The target is cell wall mannoprotein 1 from Pseudogymnoascus.

Target sequence: MKFSTPLFALGFALSVTASPLEVRDIAAFKTVIASIQTDTDALDTAIKAFTSDGAAVQAGSDKLVGTINAGVTTINAQPVLSDLDALGLTTPVNTLNDHVTTVVDDSIAKKDAFATACLGPAVLADLEAQLAASKALATAVTAKVSDLLKPTAAQLAGKISANIQRGVDAFTGVAGC

Starting minibinder: SLSEFLDELGIEQLGSNGPNINVFKIKGDRYVAFVDDGEYILLNKDFKFIYFDTFEDLKNKIRSLV

Computed backbone of the complex, before any changes:
Amino acid sequence: MKFSTPLFALGFALSVTASPLEVRDIAAFKTVIASIQTDTDALDTAIKAFTSDGAAVQAGSDKLVGTINAGVTTINAQPVLSDLDALGLTTPVNTLNDHVTTVVDDSIAKKDAFATACLGPAVLADLEAQLAASKALATAVTAKVSDLLKPTAAQLAGKISANIQRGVDAFTGVAGC
Amino acid sequence: SLSEFLDELGIEQLGSNGPNINVFKIKGDRYVAFVDDGEYILLNKDFKFIYFDTFEDLKNKIRSLV
């Protein structure tokens, strides 16, 4: 009997707010994206502070790659998202891509400082590791959207990979010592 | 319906999942529209959500892209 309302769908709201199963289905994805954004920004802070000692940049890159790889594990454990929930990921992914743009731009702006410190090959290796991790994450997320949305997901993930590739290209051939 | 509207404009439809969601192409760009009782949403070529108050407003936006 369904005459009272979808309010018992809302009765959930006091303890199951907005259908907690739907919220939980997408929440893990959003948490992974947010964690990656946090570590992206931490790496950007280390890059902006870089003068000659690359330890903080290296640690930031390693942490970011680790966070992405942990995210792959988390996402692989999730059910396939509904189409509406999958569309709901586009805003946080676009926001993350804006932050990736910033860190890649800041890395390129520091290219001469990195080269002077003999860190060109190390930064290139870091960017290649970030690129590989981002592609693994894209594959994991794409497996969790409907066949209808897989090409759209791949295109959006391709924007992030293309952003990181700009960094790889800029640091290709930058000498060490 | 969304599919019928897109057909009327000659828009290349890439697929749908029931009557509520369609993926389509305009001038080589991919779009997603979602239509469900009170929810009228376009994911544009830059992956930005645009929310509309009515189906007619969503359709007018799509017309402007053609």

All structures and binding effects described here were computed rather than measured.

## Valine 23 to methionine

Changing the binder's valine 23 to methionine lowered predicted affinity, so the starting design was retained. Val23, on the second strand, rested against the target's Leu148. The mutant could not be placed reliably on the target, so its contacts are unknown, but the longer side chain may have lacked room.

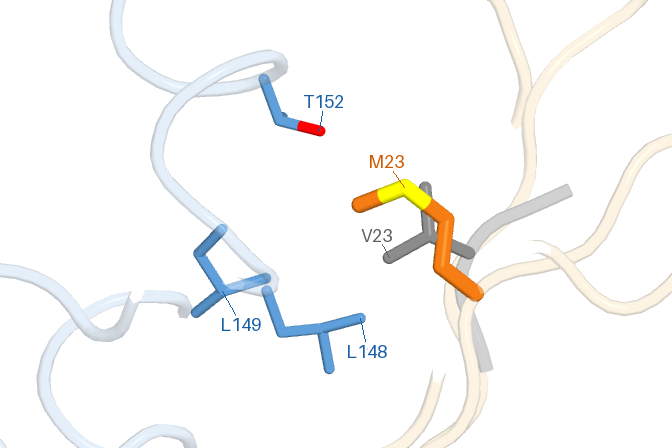
Binder valine 23 to methionine, with the old side chain in gray, the new one in orange, and target Leu148, Leu149 and Thr152 in blue. Throughout, dashed lines are the polar contacts of just the one model drawn; some don't hold up in repeat predictions, and the text doesn't count them.

## Asparagine 17 to histidine, phenylalanine 47 to alanine

Combining asparagine 17 to histidine with phenylalanine 47 to alanine gave a mutant that scored below the starting design. On the binder's first strand, His17 preserved the hydrogen bond to target Asp83 and also leaned against that residue. On the fifth strand, Phe47 had spread across the target's Thr152, Gln155, Leu156 and Lys159. Alanine reached only Leu156 among these, though its backbone still hydrogen-bonded to target Asn94.

The binder also shifted, trading several contacts elsewhere. Stripping position 47 to a methyl group plausibly cost useful buried surface, but neither mutation was tested alone.

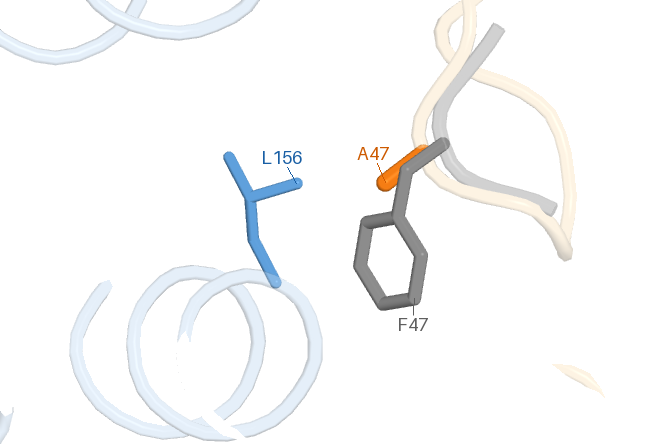
Binder phenylalanine 47 to alanine near target Leu156, with the old binder overlaid on the new pose.

## Valine 23 to glutamate

With valine 23 to glutamate, the modelled interaction got weaker, and valine stayed. As with methionine, no dependable binding arrangement emerged. A carboxylate is a poor partner for the target's nonpolar Leu148, but since uncharged methionine also lost ground, size or shape is the likelier common cause.

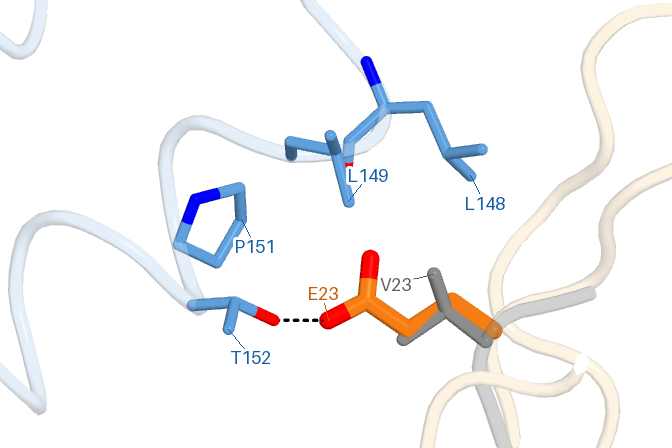
Binder valine 23 to glutamate, with target Leu148, Leu149, Pro151 and Thr152.

## Serine 16 to alanine

Mutating serine 16 to alanine left predicted affinity about level and was not adopted. Either side chain at this first-strand position only grazed target Leu148, so the hydroxyl appeared dispensable. The binder moved, bringing its Phe49 against target Thr90 while its Ile21 and Val32 parted from target Leu148 and Leu149, respectively.

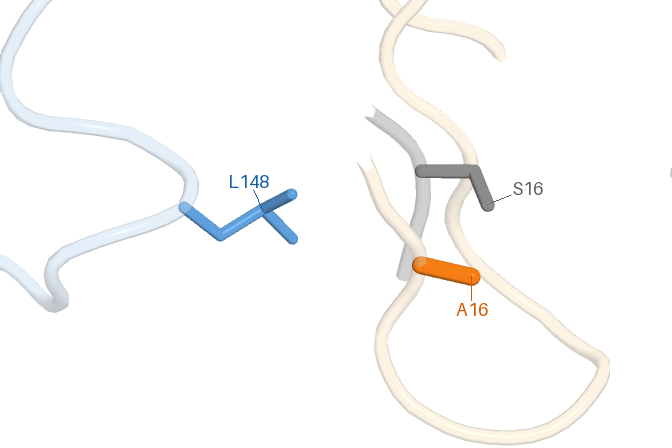
Binder serine 16 to alanine beside target Leu148.

## Aspartate 29 to asparagine

The aspartate 29 to asparagine mutant ranked alongside the starting design and was set aside. This residue on the binder's third strand made no lasting contact with the target in either form, which probably explains why removing its charge mattered little.

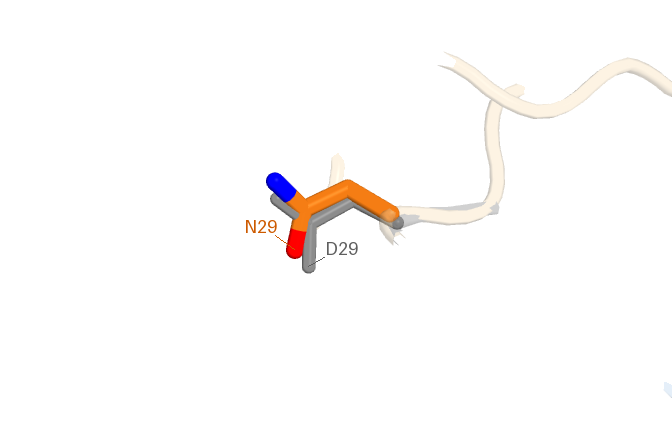
Binder aspartate 29 to asparagine, with no target residue near enough to show.

## Valine 23 to tryptophan, isoleucine 41 to valine

Valine 23 to tryptophan, paired with isoleucine 41 to valine, scored far below the starting design. The binder's Ile41, on the fourth strand, had only brushed target Leu84, and the mutant gave no trustworthy complex to inspect. A bulky indole crowding target Leu148 would fit the earlier results at position 23, although the second mutation may have contributed.

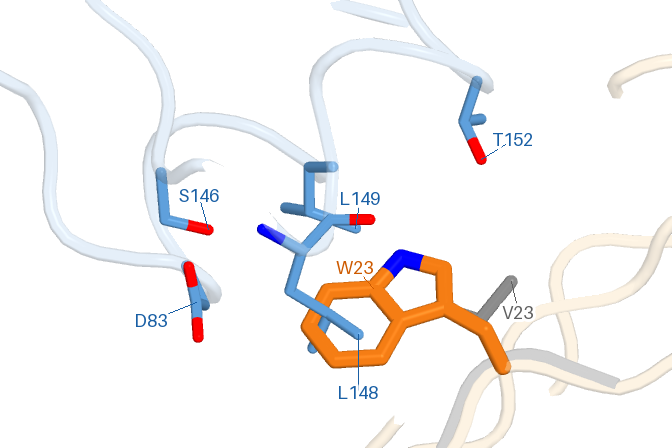
Binder valine 23 to tryptophan, overlaid on the earlier design's pose, with target Asp83, Ser146, Leu148, Leu149 and Thr152.

## Asparagine 22 to histidine

Changing asparagine 22 to histidine raised predicted affinity, and this mutant became the best design so far. Neither residue at this second-strand position engaged the target consistently. Elsewhere, binder Arg30 gained contact with target Pro151 and binder Phe49 with target Thr90, while binder Ile21 left target Leu148. The effect may have been indirect, as the contacts offer no clear explanation.

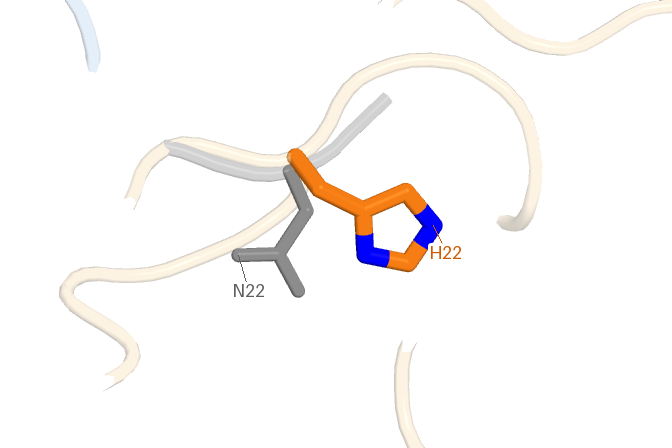
Binder asparagine 22 to histidine, with the old binder overlaid on the new pose and no target residue close enough to draw.

## Valine 23 to tyrosine, phenylalanine 49 to glutamate

Adding valine 23 to tyrosine and phenylalanine 49 to glutamate to the His22 design made the modelled interaction much weaker, and both were dropped. Binder Tyr23 lay against target Leu148 and Leu149 and hydrogen-bonded to target Asp83. On the fifth strand, Phe49 had nestled among the target's Phe8, Leu87 and Thr90, whereas glutamate offered only a hydrogen bond to Thr90. Binder Arg30 also lost target Thr152.

The new hydrogen bonds apparently could not pay for the lost nonpolar packing, the extra bulk at position 23, or both.

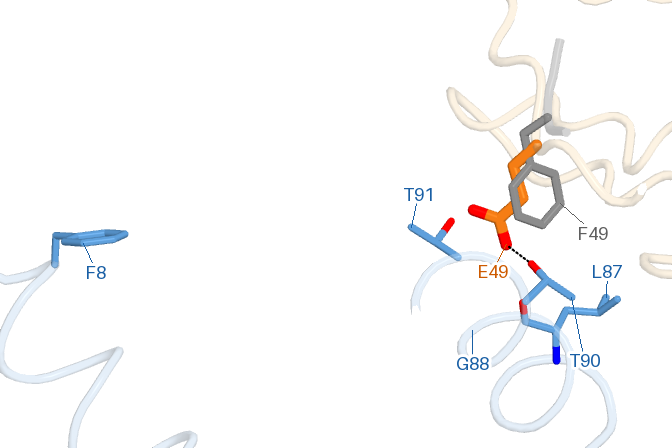
Binder phenylalanine 49 to glutamate, with target Phe8, Leu87, Gly88, Thr90 and Thr91.

## Glycine 15 to isoleucine

The glycine 15 to isoleucine mutant ranked far lower than the best design so far. Both residues, on the first strand, merely skimmed target Leu148, yet the backbone hydrogen bond from binder Asp46 to target Lys159 disappeared. Glycine allows backbone conformations that isoleucine resists, so the cost may have been to the binder's own shape.

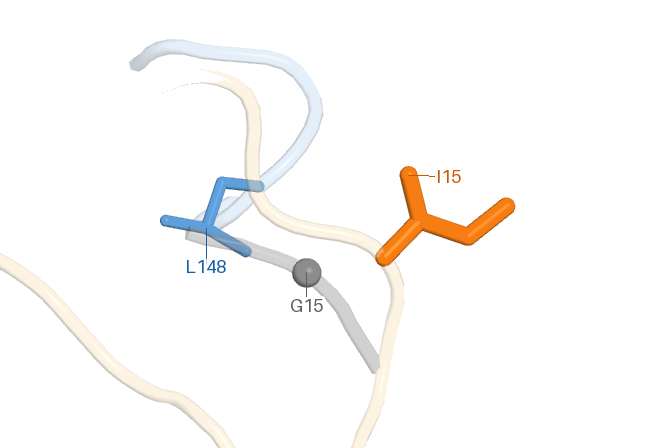
Binder glycine 15 to isoleucine beside target Leu148.

## Phenylalanine 34 to leucine

Phenylalanine 34 to leucine outperformed the best design so far in silico and was carried forward with His22. The binder's Phe34, on the third strand, had met target Leu84 in the starting design but by now had no consistent partner. Leucine settled against target Leu87, although binder Arg30 lost touch with target Thr152. A smaller, still hydrophobic side chain seems to have fitted this helical surface better than the flat ring.

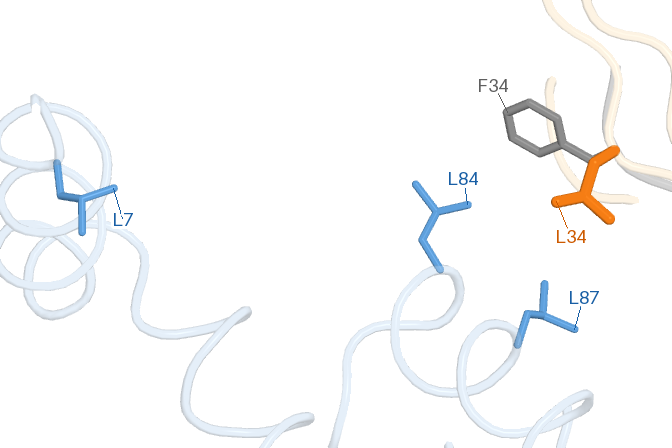
Binder phenylalanine 34 to leucine, with target Leu7, Leu84 and Leu87.

## Serine 16 to alanine, isoleucine 21 to valine

When serine 16 to alanine came together with isoleucine 21 to valine, predicted affinity fell sharply, and neither was kept. Ile21, on the binder's second strand, had been seated against target Leu84 and Leu87. The shorter valine made only glancing contact with target Asp83 and Leu148, and new contacts from binder Asn17 and Arg30 did not compensate. Lost reach at position 21 is the likelier cause, since the alanine alone had been neutral, albeit in the starting design.

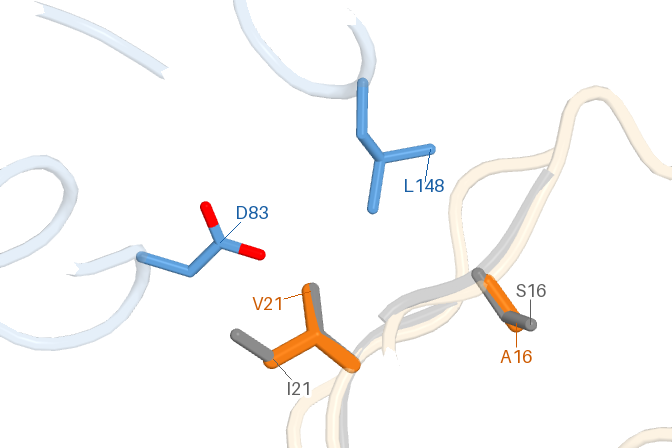
Binder isoleucine 21 to valine and serine 16 to alanine near target Asp83 and Leu148, with the old binder overlaid on the new pose.

## Aspartate 29 to asparagine, revisited

Tried in the design carrying His22 and Leu34, aspartate 29 to asparagine left the ranking essentially unchanged and was again passed over. The position still had no regular partner on the target.

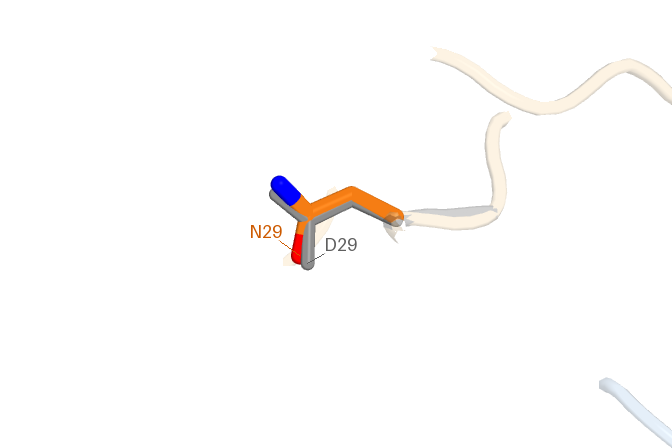
Binder aspartate 29 to asparagine, with the old binder superimposed on the new pose and no target residue within drawing range.

## Leucine 2 to methionine

Leucine 2 to methionine scored about even with the best design so far, so leucine remained. This was a conservative exchange in the binder's first helix, where neither side chain held a contact with the target.

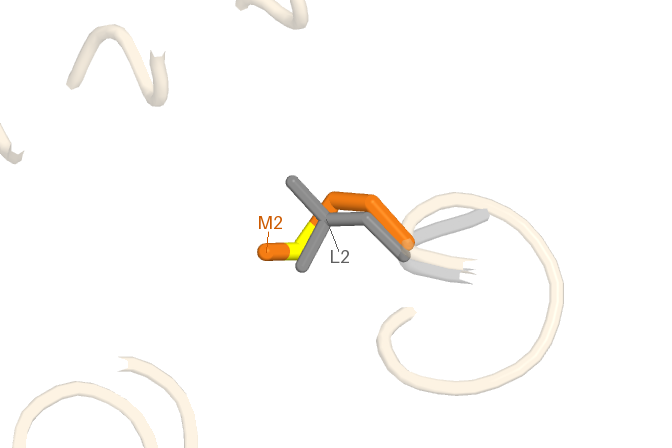
Binder leucine 2 to methionine, with the old binder overlaid on the new pose and the target too distant to show.

## Arginine 30 to methionine, leucine 43 to phenylalanine

The mutant with arginine 30 to methionine and leucine 43 to phenylalanine underperformed by a wide margin in silico and was discarded. On the third strand, Met30 kept arginine's contact with target Pro151 and added target Thr152 and Gln155. On the fourth, Phe43 met target Leu87 where leucine had met target Thr90.

Meanwhile, binder Phe49 lost both of those target residues, and binder Phe47 lost target Lys159. The new ring may have displaced Phe49, though the effects of the two mutations cannot be separated.

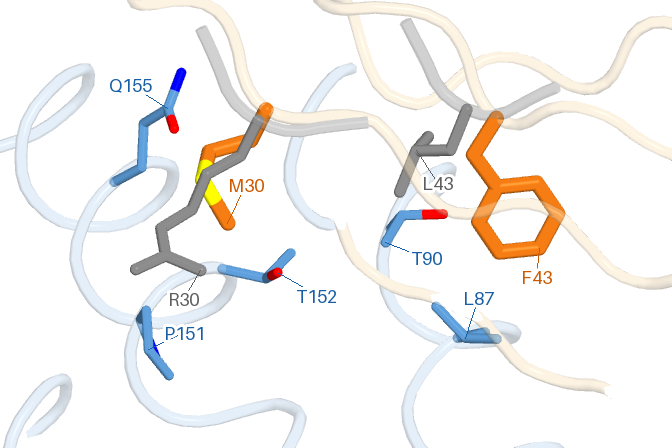
Binder arginine 30 to methionine and leucine 43 to phenylalanine, with target Leu87, Thr90, Pro151, Thr152 and Gln155.

## Asparagine 17 to aspartate, phenylalanine 47 to valine

With asparagine 17 to aspartate and phenylalanine 47 to valine, the modelled interaction got stronger, and both were kept. Binder Asp17 lay against target Asp83 without the former hydrogen bond, a meeting of like charges that would normally be unfavorable. Binder Val47 gave up target Thr152 and Lys159 but retained the target's Gln155 and Leu156 and the backbone bond to Asn94.

Binder Lys45 gained a backbone hydrogen bond to target Gln155, and binder Ile21 and Arg30 reached target Asp83 and Thr152, respectively, while binder Leu43 left target Thr90. Valine may have let the neighboring loop approach while covering more surface than alanine had, but neither mutation can be credited alone.

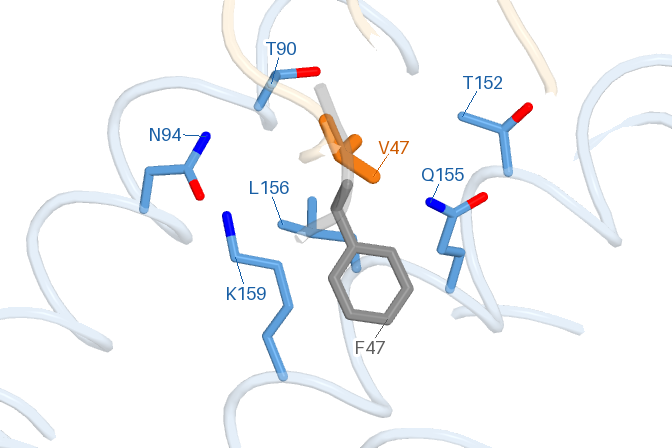
Binder phenylalanine 47 to valine, with target Thr90, Asn94, Thr152, Gln155, Leu156 and Lys159.

## What the target wants from a binder

The best design overall carried asparagine 17 to aspartate, asparagine 22 to histidine, phenylalanine 34 to leucine and phenylalanine 47 to valine. It ranked far higher than the start, with a confidently predicted interface.

Final sequence: SLSEFLDELGIEQLGSDGPNIHVFKIKGDRYVALVDDGEYILLNKDVKFIYFDTFEDLKNKIRSLV

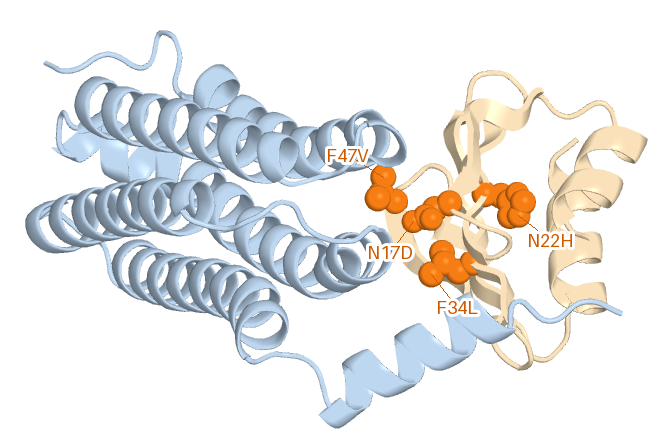
The final complex, with the target in pale blue, the binder in pale orange and the mutated side chains as orange spheres.

The predictions favored a mostly nonpolar sheet laid against the target's helices. Target Leu87 was central, surrounded by binder Ile21, Val32, Leu34 and Phe49. The preferred side chains there appeared to be isoleucine over valine at 21, leucine over phenylalanine at 34, and an aromatic ring over a charge at 49. Against target Leu148, the binder's compact Val23 outranked every larger replacement tried.

Binder Arg30 covered target Pro151 and Thr152, and a modest hydrophobic residue at 47 sufficed for target Gln155 and Leu156. Backbone hydrogen bonds tied binder residues 45, 46 and 47 to target Gln155, Lys159 and Asn94. Binder His22 was favored for unclear reasons, and Asp17 was tested only alongside Val47.

In the binder, the predictions argued against enlarging Val23 or putting isoleucine in place of Gly15. Less firmly, because the evidence came from double mutants, they discouraged shortening Ile21, placing alanine at 47 or glutamate at 49, and combining Met30 with Phe43.